Q: The target is a winged helix DNA-binding protein from Microbispora: MSIDPPGFELPLRLFLGFRVLIDELHAELARQGHPHARPMHGFVMQAIGIEGTTAVELGRTLGVSKQAAGKTIETLERLGYVERARDPRDTRRKIVRLTPWGVDVLARSARIFDDLRARWAAVIGDERLRDLEADLRKVTPQDVFRLDVPGWFGA

The starting antibody Fv, numbered sequentially along each chain, is: VH: QVQLQQSGPRLVRPSQTLSLTCAISGDSLSGSIYILSWIRQSPSRGLEWLGRTFSSYPGVNDYAVSVKSRITVNPDTSRNQFTLQLNSVTPEDTALYYCARSGPRGLIDLLHYWGQGTLVTVSS VL: QSALTQPASVSGSPGQSITISCTGTSSDVENLYGVSWYQQHPDKAPKVLLYDVSRRPSGVSSRFSGSKSGNTASLTISGLQAEDQADYHCSSLASNKDLVFGGGTKLTVL

A model of the two together, with the target as the first chain:
Amino acid sequence: MSIDPPGFELPLRLFLGFRVLIDELHAELARQGHPHARPMHGFVMQAIGIEGTTAVELGRTLGVSKQAAGKTIETLERLGYVERARDPRDTRRKIVRLTPWGVDVLARSARIFDDLRARWAAVIGDERLRDLEADLRKVTPQDVFRLDVPGWFGA
Amino acid sequence: QVQLQQSGPRLVRPSQTLSLTCAISGDSLSGSIYILSWIRQSPSRGLEWLGRTFSSYPGVNDYAVSVKSRITVNPDTSRNQFTLQLNSVTPEDTALYYCARSGPRGLIDLLHYWGQGTLVTVSS
Amino acid sequence: QSALTQPASVSGSPGQSITISCTGTSSDVENLYGVSWYQQHPDKAPKVLLYDVSRRPSGVSSRFSGSKSGNTASLTISGLQAEDQADYHCSSLASNKDLVFGGGTKLTVL
Repeated sequence: MSIDPPGFELPLRLFLGFRVLIDELHAELARQGHPHARPMHGFVMQAIGIEGTTAVELGRTLGVSKQAAGKTIETLERLGYVERARDPRDTRRKIVRLTPWGVDVLARSARIFDDLRARWAAVIGDERLRDLEADLRKVTPQDVFRLDVPGWFGA
Repeated sequence: QVQLQQSGPRLVRPSQTLSLTCAISGDSLSGSIYILSWIRQSPSRGLEWLGRTFSSYPGVNDYAVSVKSRITVNPDTSRNQFTLQLNSVTPEDTALYYCARSGPRGLIDLLHYWGQGTLVTVSS
Repeated sequence: QSALTQPASVSGSPGQSITISCTGTSSDVENLYGVSWYQQHPDKAPKVLLYDVSRRPSGVSSRFSGSKSGNTASLTISGLQAEDQADYHCSSLASNKDLVFGGGTKLTVL
């Protein structure tokens, strides 16, 4: 009977798998006209959403301070992915919303992830990959796009 | 079955405003982010992108440098349509005008659905 | 003068393969971001054949394939058929995010 691998192997393999997918995403995004997009930008823009949000609300959603959210917003603004605007529902309120360029990078990312998943399915098998995804859902919290993991903003 | 139907005058006099409407059937503009574009075609210039707007982001537009001072593109999601206005036209604006729309979650550079085309002549 | 250069015409016989080039000649388009190809039959609107260099929409024949090398993108049509006789247009996203079209290529099937 074999001895189980050390407990750290599981989080290491999950992290390496994530990094493989993210690194390949950004290599392809660069070829598609988004050479300056970085790993956390897509997740942050997804959290901003179509309706837009405030820096305070974004910080809560991502599990980071208002100041950290604000710094990320400044970077996305400089890249042309977001803009500051007044909330059309309350003009005293300033929001951050996606520009059309931000929407474009998210659309490309979705298609590239579909391609990457298909490549993994070719190696692992369709059914086994679906089983892997289902098993990961069993052991992870429901809040899929939370970005309060240390280091994600600096990767 | 998404279909784009164009309407508007075929003859416009110099210095006037060219106005075209593109109506969309088979899909609603209000449910997703759509990129709404105008393109024209002439024998001397081929296909020429004029500009775009976005169904979910009224007031956000990108316009070609060559027409930027004269063009307005507006979505009208309540009527499931969008419009082109080109001011101060000259005979060099004579062309076959097309509207186009992206697919859902469409790419900014992909013109997936096209209207039938409207030949607009600018002449006295 | 388009910043994307295509040959004015190409011809081929049924069953042959032909290639149409699209070259970015200015710094605005030389990276060929978001290359798409459109087929246009006489008196018809253009129709998408390829996007993102090589991706085919649903319903487009696998006889159409695309590639990019350096500042040149290529559309290849294999197994040429009479119905392929049309104008072919490339497009790319310029650095300022304008959409730029090539001058077009007339394909004649002999």

Where do they meet?

A: Mainly along the target's helix from P100 to D115, with target R31 to G33, I50 and R97 alongside. All structures and outcomes here are computed predictions, not measurements.

Q: Does a candidate with light D52R and light K97W make a better binder?

A: No, it is predicted to be poorer. Light D52 in CDR-L2 forms a salt bridge with target R108, and light K97 in CDR-L3 rests against target W101. The candidate has no reliable pose, but arginine facing arginine suggests repulsion. The start remains the parent sequence.

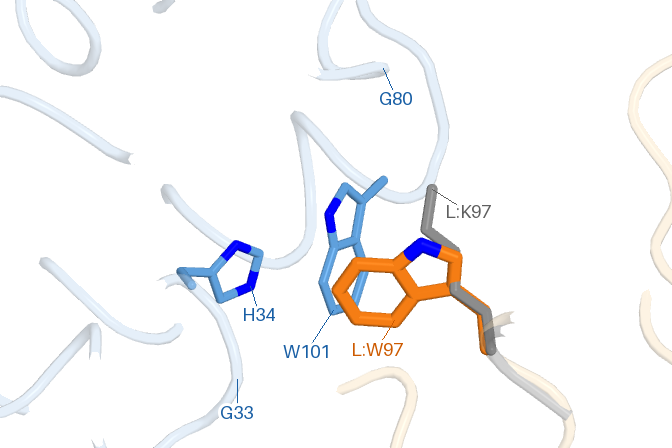
Light K97W is overlaid on the parent pose near target H34 and W101, with the old side chain gray, the new orange and target residues blue. Here and below, any dashes link polar atoms that lie close in one sampled model; the text goes by what most predictions agree on, which may be fewer bonds.

Q: What would you anticipate from heavy D109Y, light Y33T and light R55N?

A: A predicted decline, so none is kept. Heavy D109 and light R55 pair with target R108 and D115 respectively, while light Y33 covers target R31 to G33. The new contacts are uncertain; losing either charge or the ring could matter.

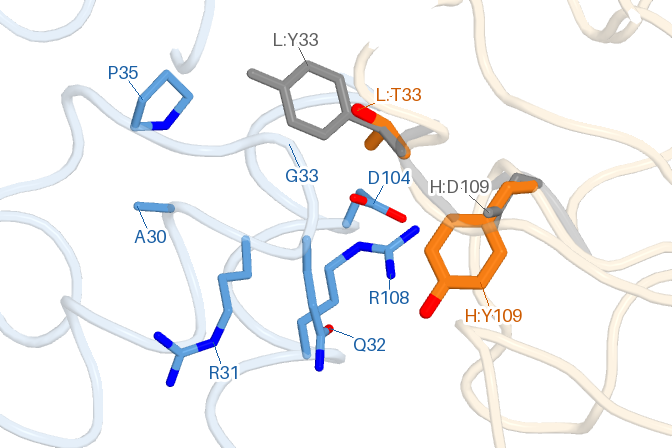
Light Y33T and heavy D109Y are overlaid on the parent pose near target R31, Q32, D104 and R108.

Q: Do heavy L107W and light Y33S impair binding?

A: Yes, modelled binding is impaired, and the parent sequence stays. Heavy L107 in CDR-H3 lies against target A107, R108 and R111. Tryptophan may crowd that helix, and serine may miss the tyrosine's contacts, but no dependable pose settles it.

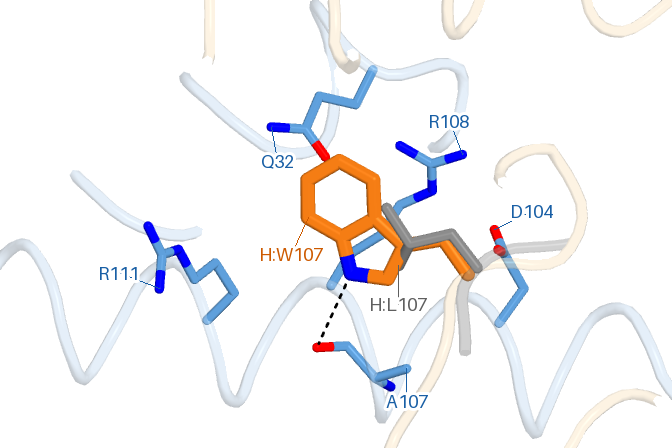
Heavy L107W is shown with target A107, R108 and R111.

Q: Is binding gained or reduced with heavy V60S and heavy L107Q?

A: Gained, by prediction, making this the parent sequence. In CDR-H2, heavy S60 keeps valine's contact with target P100 and adds a hydrogen bond to target E83. Heavy Q107 still touches target R108 and now hydrogen-bonds to target R111. Elsewhere, heavy P58's backbone bonds to target R97, and heavy R105 reaches target A107 and D114. Polar groups plausibly suit these charged neighbours, though neither mutation is isolated.

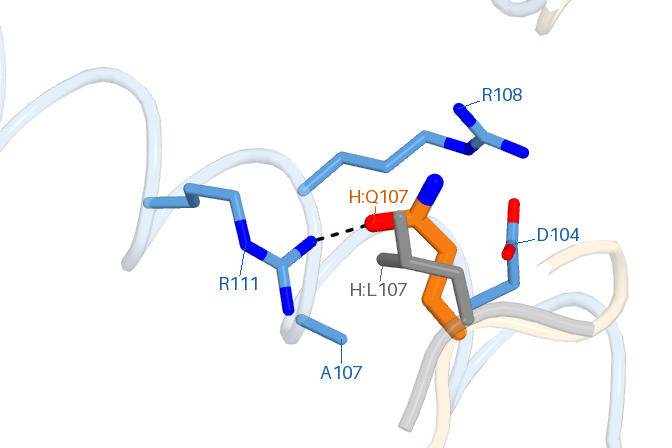
Heavy L107Q is shown with target A107, R108 and R111.

Q: True or false: heavy I108P with light G34F would favor binding.

A: False; they are predicted to disfavor it greatly and are dropped. Heavy I108 nestles against target P100, W101 and D104, with a backbone hydrogen bond to the last. Light G34 only grazes target R108. The new placement is unresolved, but proline lacks a backbone NH, and phenylalanine may not fit.

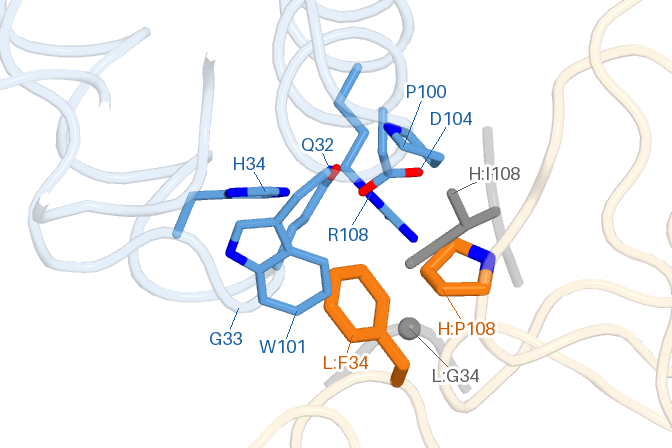
Heavy I108P and light G34F are shown with target P100, W101, D104 and R108.

Q: Up, down or flat: where does binding go with heavy D109Q and light K97Q?

A: Far down in the prediction, so the parent sequence stands. Heavy D109 sits near the like-charged target D104 but pairs with target R108. Losing that salt bridge may outweigh any relief from repulsion, or light Q97 may fit target W101 less well than lysine. No clear pose emerges.

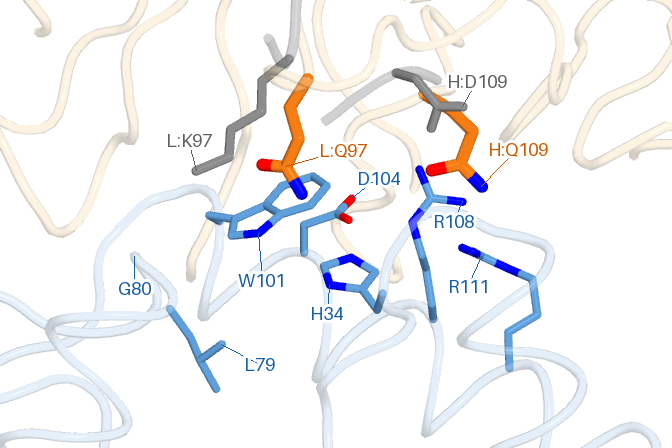
Heavy D109Q and light K97Q are overlaid on the parent pose near target W101, D104 and R108.

Q: Is the candidate with heavy I33V and light D52Q a better binder?

A: No, it is predicted to be far poorer and is set aside. Heavy I33 in CDR-H1 touches target I50 and V103, and light D52 here bridges to target R108 and R111. A shorter hydrophobe and a missing charge could both cost, although the candidate's contacts are unknown.

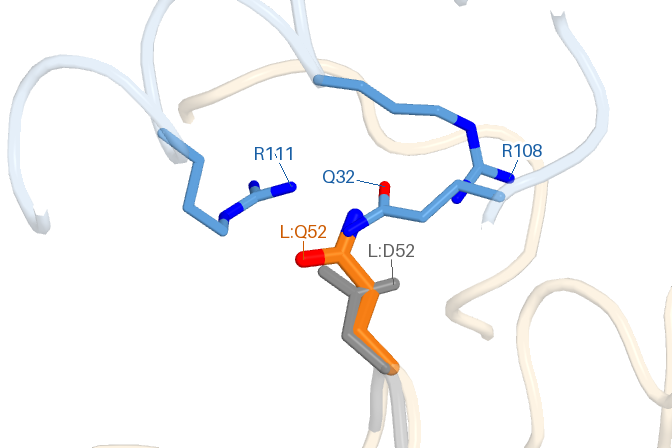
Light D52Q is overlaid on the parent pose near target Q32, R108 and R111.

Q: What do you expect from heavy S60N and heavy G106Y?

A: A predicted improvement, and both enter the parent sequence. Heavy G106 in CDR-H3 hardly reaches target V103, D104 and A107; tyrosine lies against them and hydrogen-bonds to the backbone of target P100. Heavy N60 still touches target P100 but loses the bond to target E83. Heavy Y57 gains target P100, heavy R105 trades target A107 for R111, and heavy F54 and P58 release target T99 and R97. The ring's added surface may offset these losses.

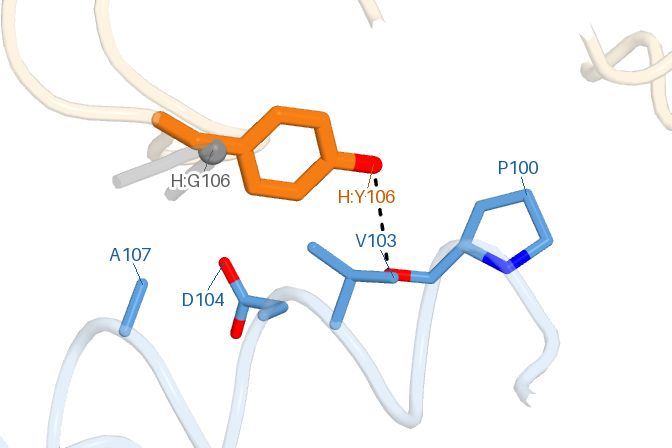
Heavy G106Y is shown with target P100, V103, D104 and A107.

Q: Do heavy Y106G and heavy Q107L impair binding?

A: Yes, predicted binding suffers, so neither is kept. Glycine gives up the ring's packing and its bond to target P100. Leucine touches target A107, R108 and R111 but lacks glutamine's hydrogen bond. Heavy Y57 and R105 also lose contact with target P100 and R111 respectively. Either mutation could be responsible.

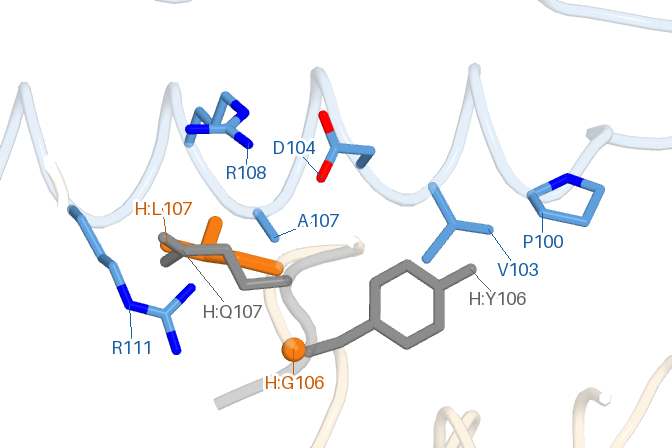
Heavy Q107L and Y106G are shown with target P100, D104, A107 and R111.

Q: Is binding gained or reduced with heavy Y57S and heavy Y106M?

A: Greatly reduced, as modelled, leaving the parent sequence unchanged. Heavy Y57 in CDR-H2 lies along target L98 to P100, bonding to the backbone of L98, much as heavy Y106 does with target P100. Serine is probably too short for this, and methionine has no hydroxyl, but the candidate cannot be placed reliably.

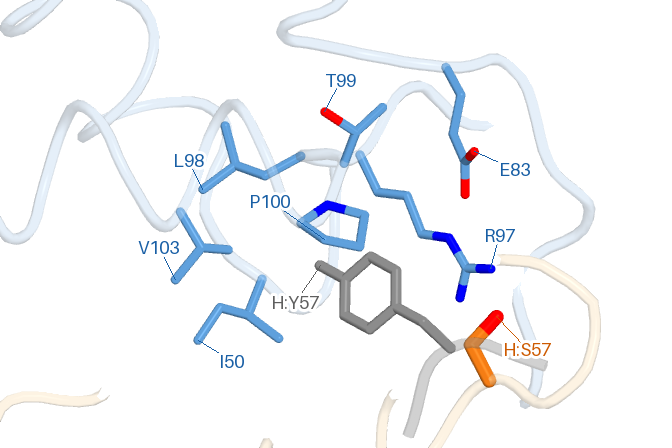
Heavy Y57S is overlaid on the parent pose near target R97, L98, T99 and P100.

Q: True or false: heavy R105G with light D52T would favor binding.

A: False; they are expected to disfavor it and are not carried forward. Heavy R105 leans on target R111 despite their like charges, whereas glycine only brushes target D104. The pose shifts: light T52 meets target W101, the aspartate's salt bridges to target R108 and R111 vanish, and heavy N60 leaves target P100. Those bridges may help orient the Fv.

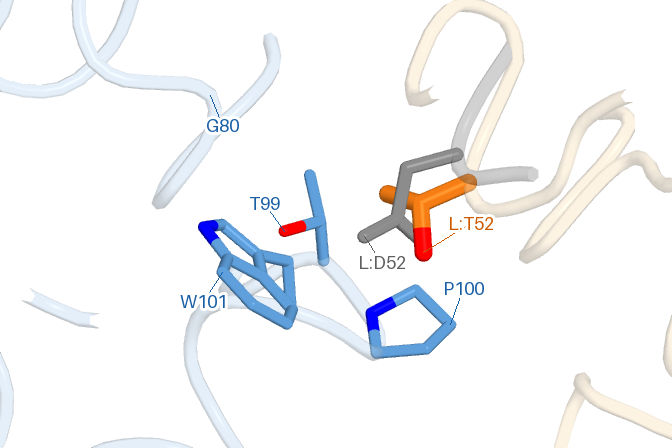
Light D52T is shown near target T99, P100 and W101, with the parent overlaid on the new pose.

Q: Up, down or flat for heavy I33D and light Y33N?

A: Sharply down, by prediction, so the parent sequence holds. Heavy I33 now just skims target V103, while light Y33 in CDR-L1 still covers target R31 to G33. With no trustworthy pose, a charge beside hydrophobic surface and a lost ring are only possible causes.

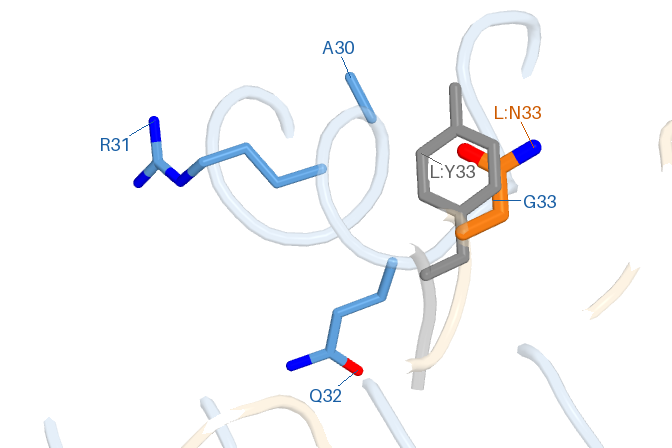
Light Y33N is shown with target A30, R31, Q32 and G33.

Q: Do heavy F54L, N60S and Y106G make a better binder?

A: Yes, a far better one in the prediction, and it becomes the parent sequence. In CDR-H2, heavy F54 touches only target P100; in a shifted pose, leucine fits against target T99, P100 and V103. Heavy S60 trades target P100 for the bond to target E83, and heavy P58 regains target R97. Heavy R105 gains target A107 and A110, while heavy G106 surrenders the ring's contacts and heavy Y57 leaves target P100.

This candidate differs from the earlier heavy V60S, L107Q parent only by heavy F54L, which points to leucine as the source of the gain, perhaps through a closer fit.

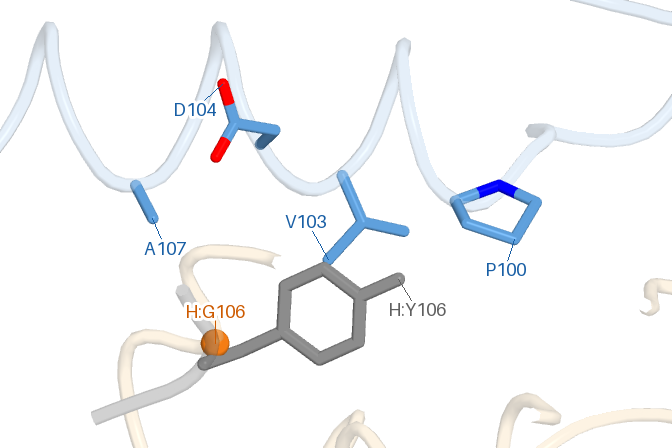
Heavy Y106G is shown with target P100, V103, D104 and A107.

Q: What would you anticipate from heavy R52E and light K97Y?

A: A large predicted decline, so neither is kept. Heavy R52 in CDR-H2 rests on target P100, and light K97 on target W101. No firm pose results, and these contacts alone do not explain the size of the drop.

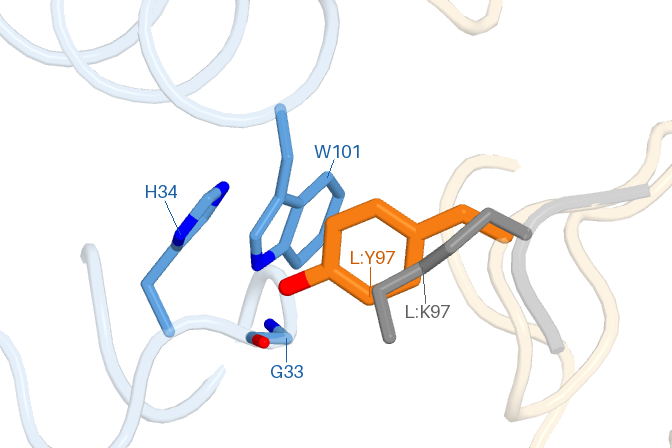
Light K97Y is overlaid on the parent pose near target G33, H34 and W101.

Q: Which design is best overall?

A: The one with heavy F54L, V60S and L107Q, which has a confidently modelled interface and is predicted to bind far better than the start: VH: QVQLQQSGPRLVRPSQTLSLTCAISGDSLSGSIYILSWIRQSPSRGLEWLGRTLSSYPGSNDYAVSVKSRITVNPDTSRNQFTLQLNSVTPEDTALYYCARSGPRGQIDLLHYWGQGTLVTVSS VL: QSALTQPASVSGSPGQSITISCTGTSSDVENLYGVSWYQQHPDKAPKVLLYDVSRRPSGVSSRFSGSKSGNTASLTISGLQAEDQADYHCSSLASNKDLVFGGGTKLTVL

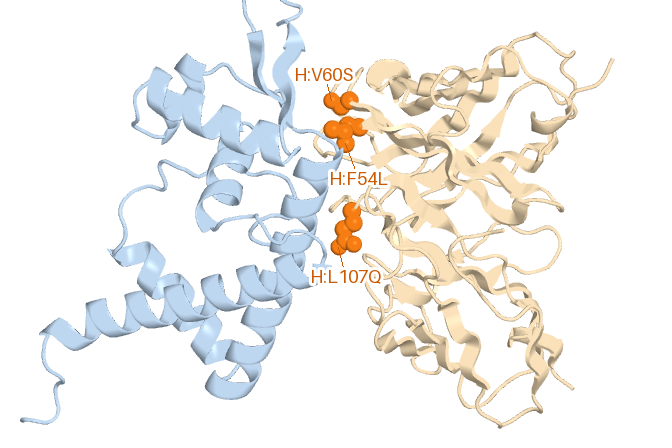
The final complex shows the target pale blue and the binder pale orange, with side chains that differ from the start as orange spheres.

Q: What does this target want from a binder?

A: The predictions favor compact hydrophobic packing around target P100, W101 and V103, from leucine at heavy 54 and isoleucines at heavy 33 and 108. Beside charged residues they favor hydrogen bonds: heavy S60 to target E83, and heavy Q107 to target R111. They also favor complementary charges, with heavy D109 and light D52 facing target R108, heavy R105 facing target D114, and light R55 facing target D115. Heavy 106 can be tyrosine or glycine, depending on its neighbours.

Candidates rank lower when they remove those charges, shrink light Y33 or heavy Y57, replace light K97 or heavy R52, or put tryptophan at heavy 107 or proline at heavy 108. These mutations all come in combinations, so each is a caution whose individual cost is unknown.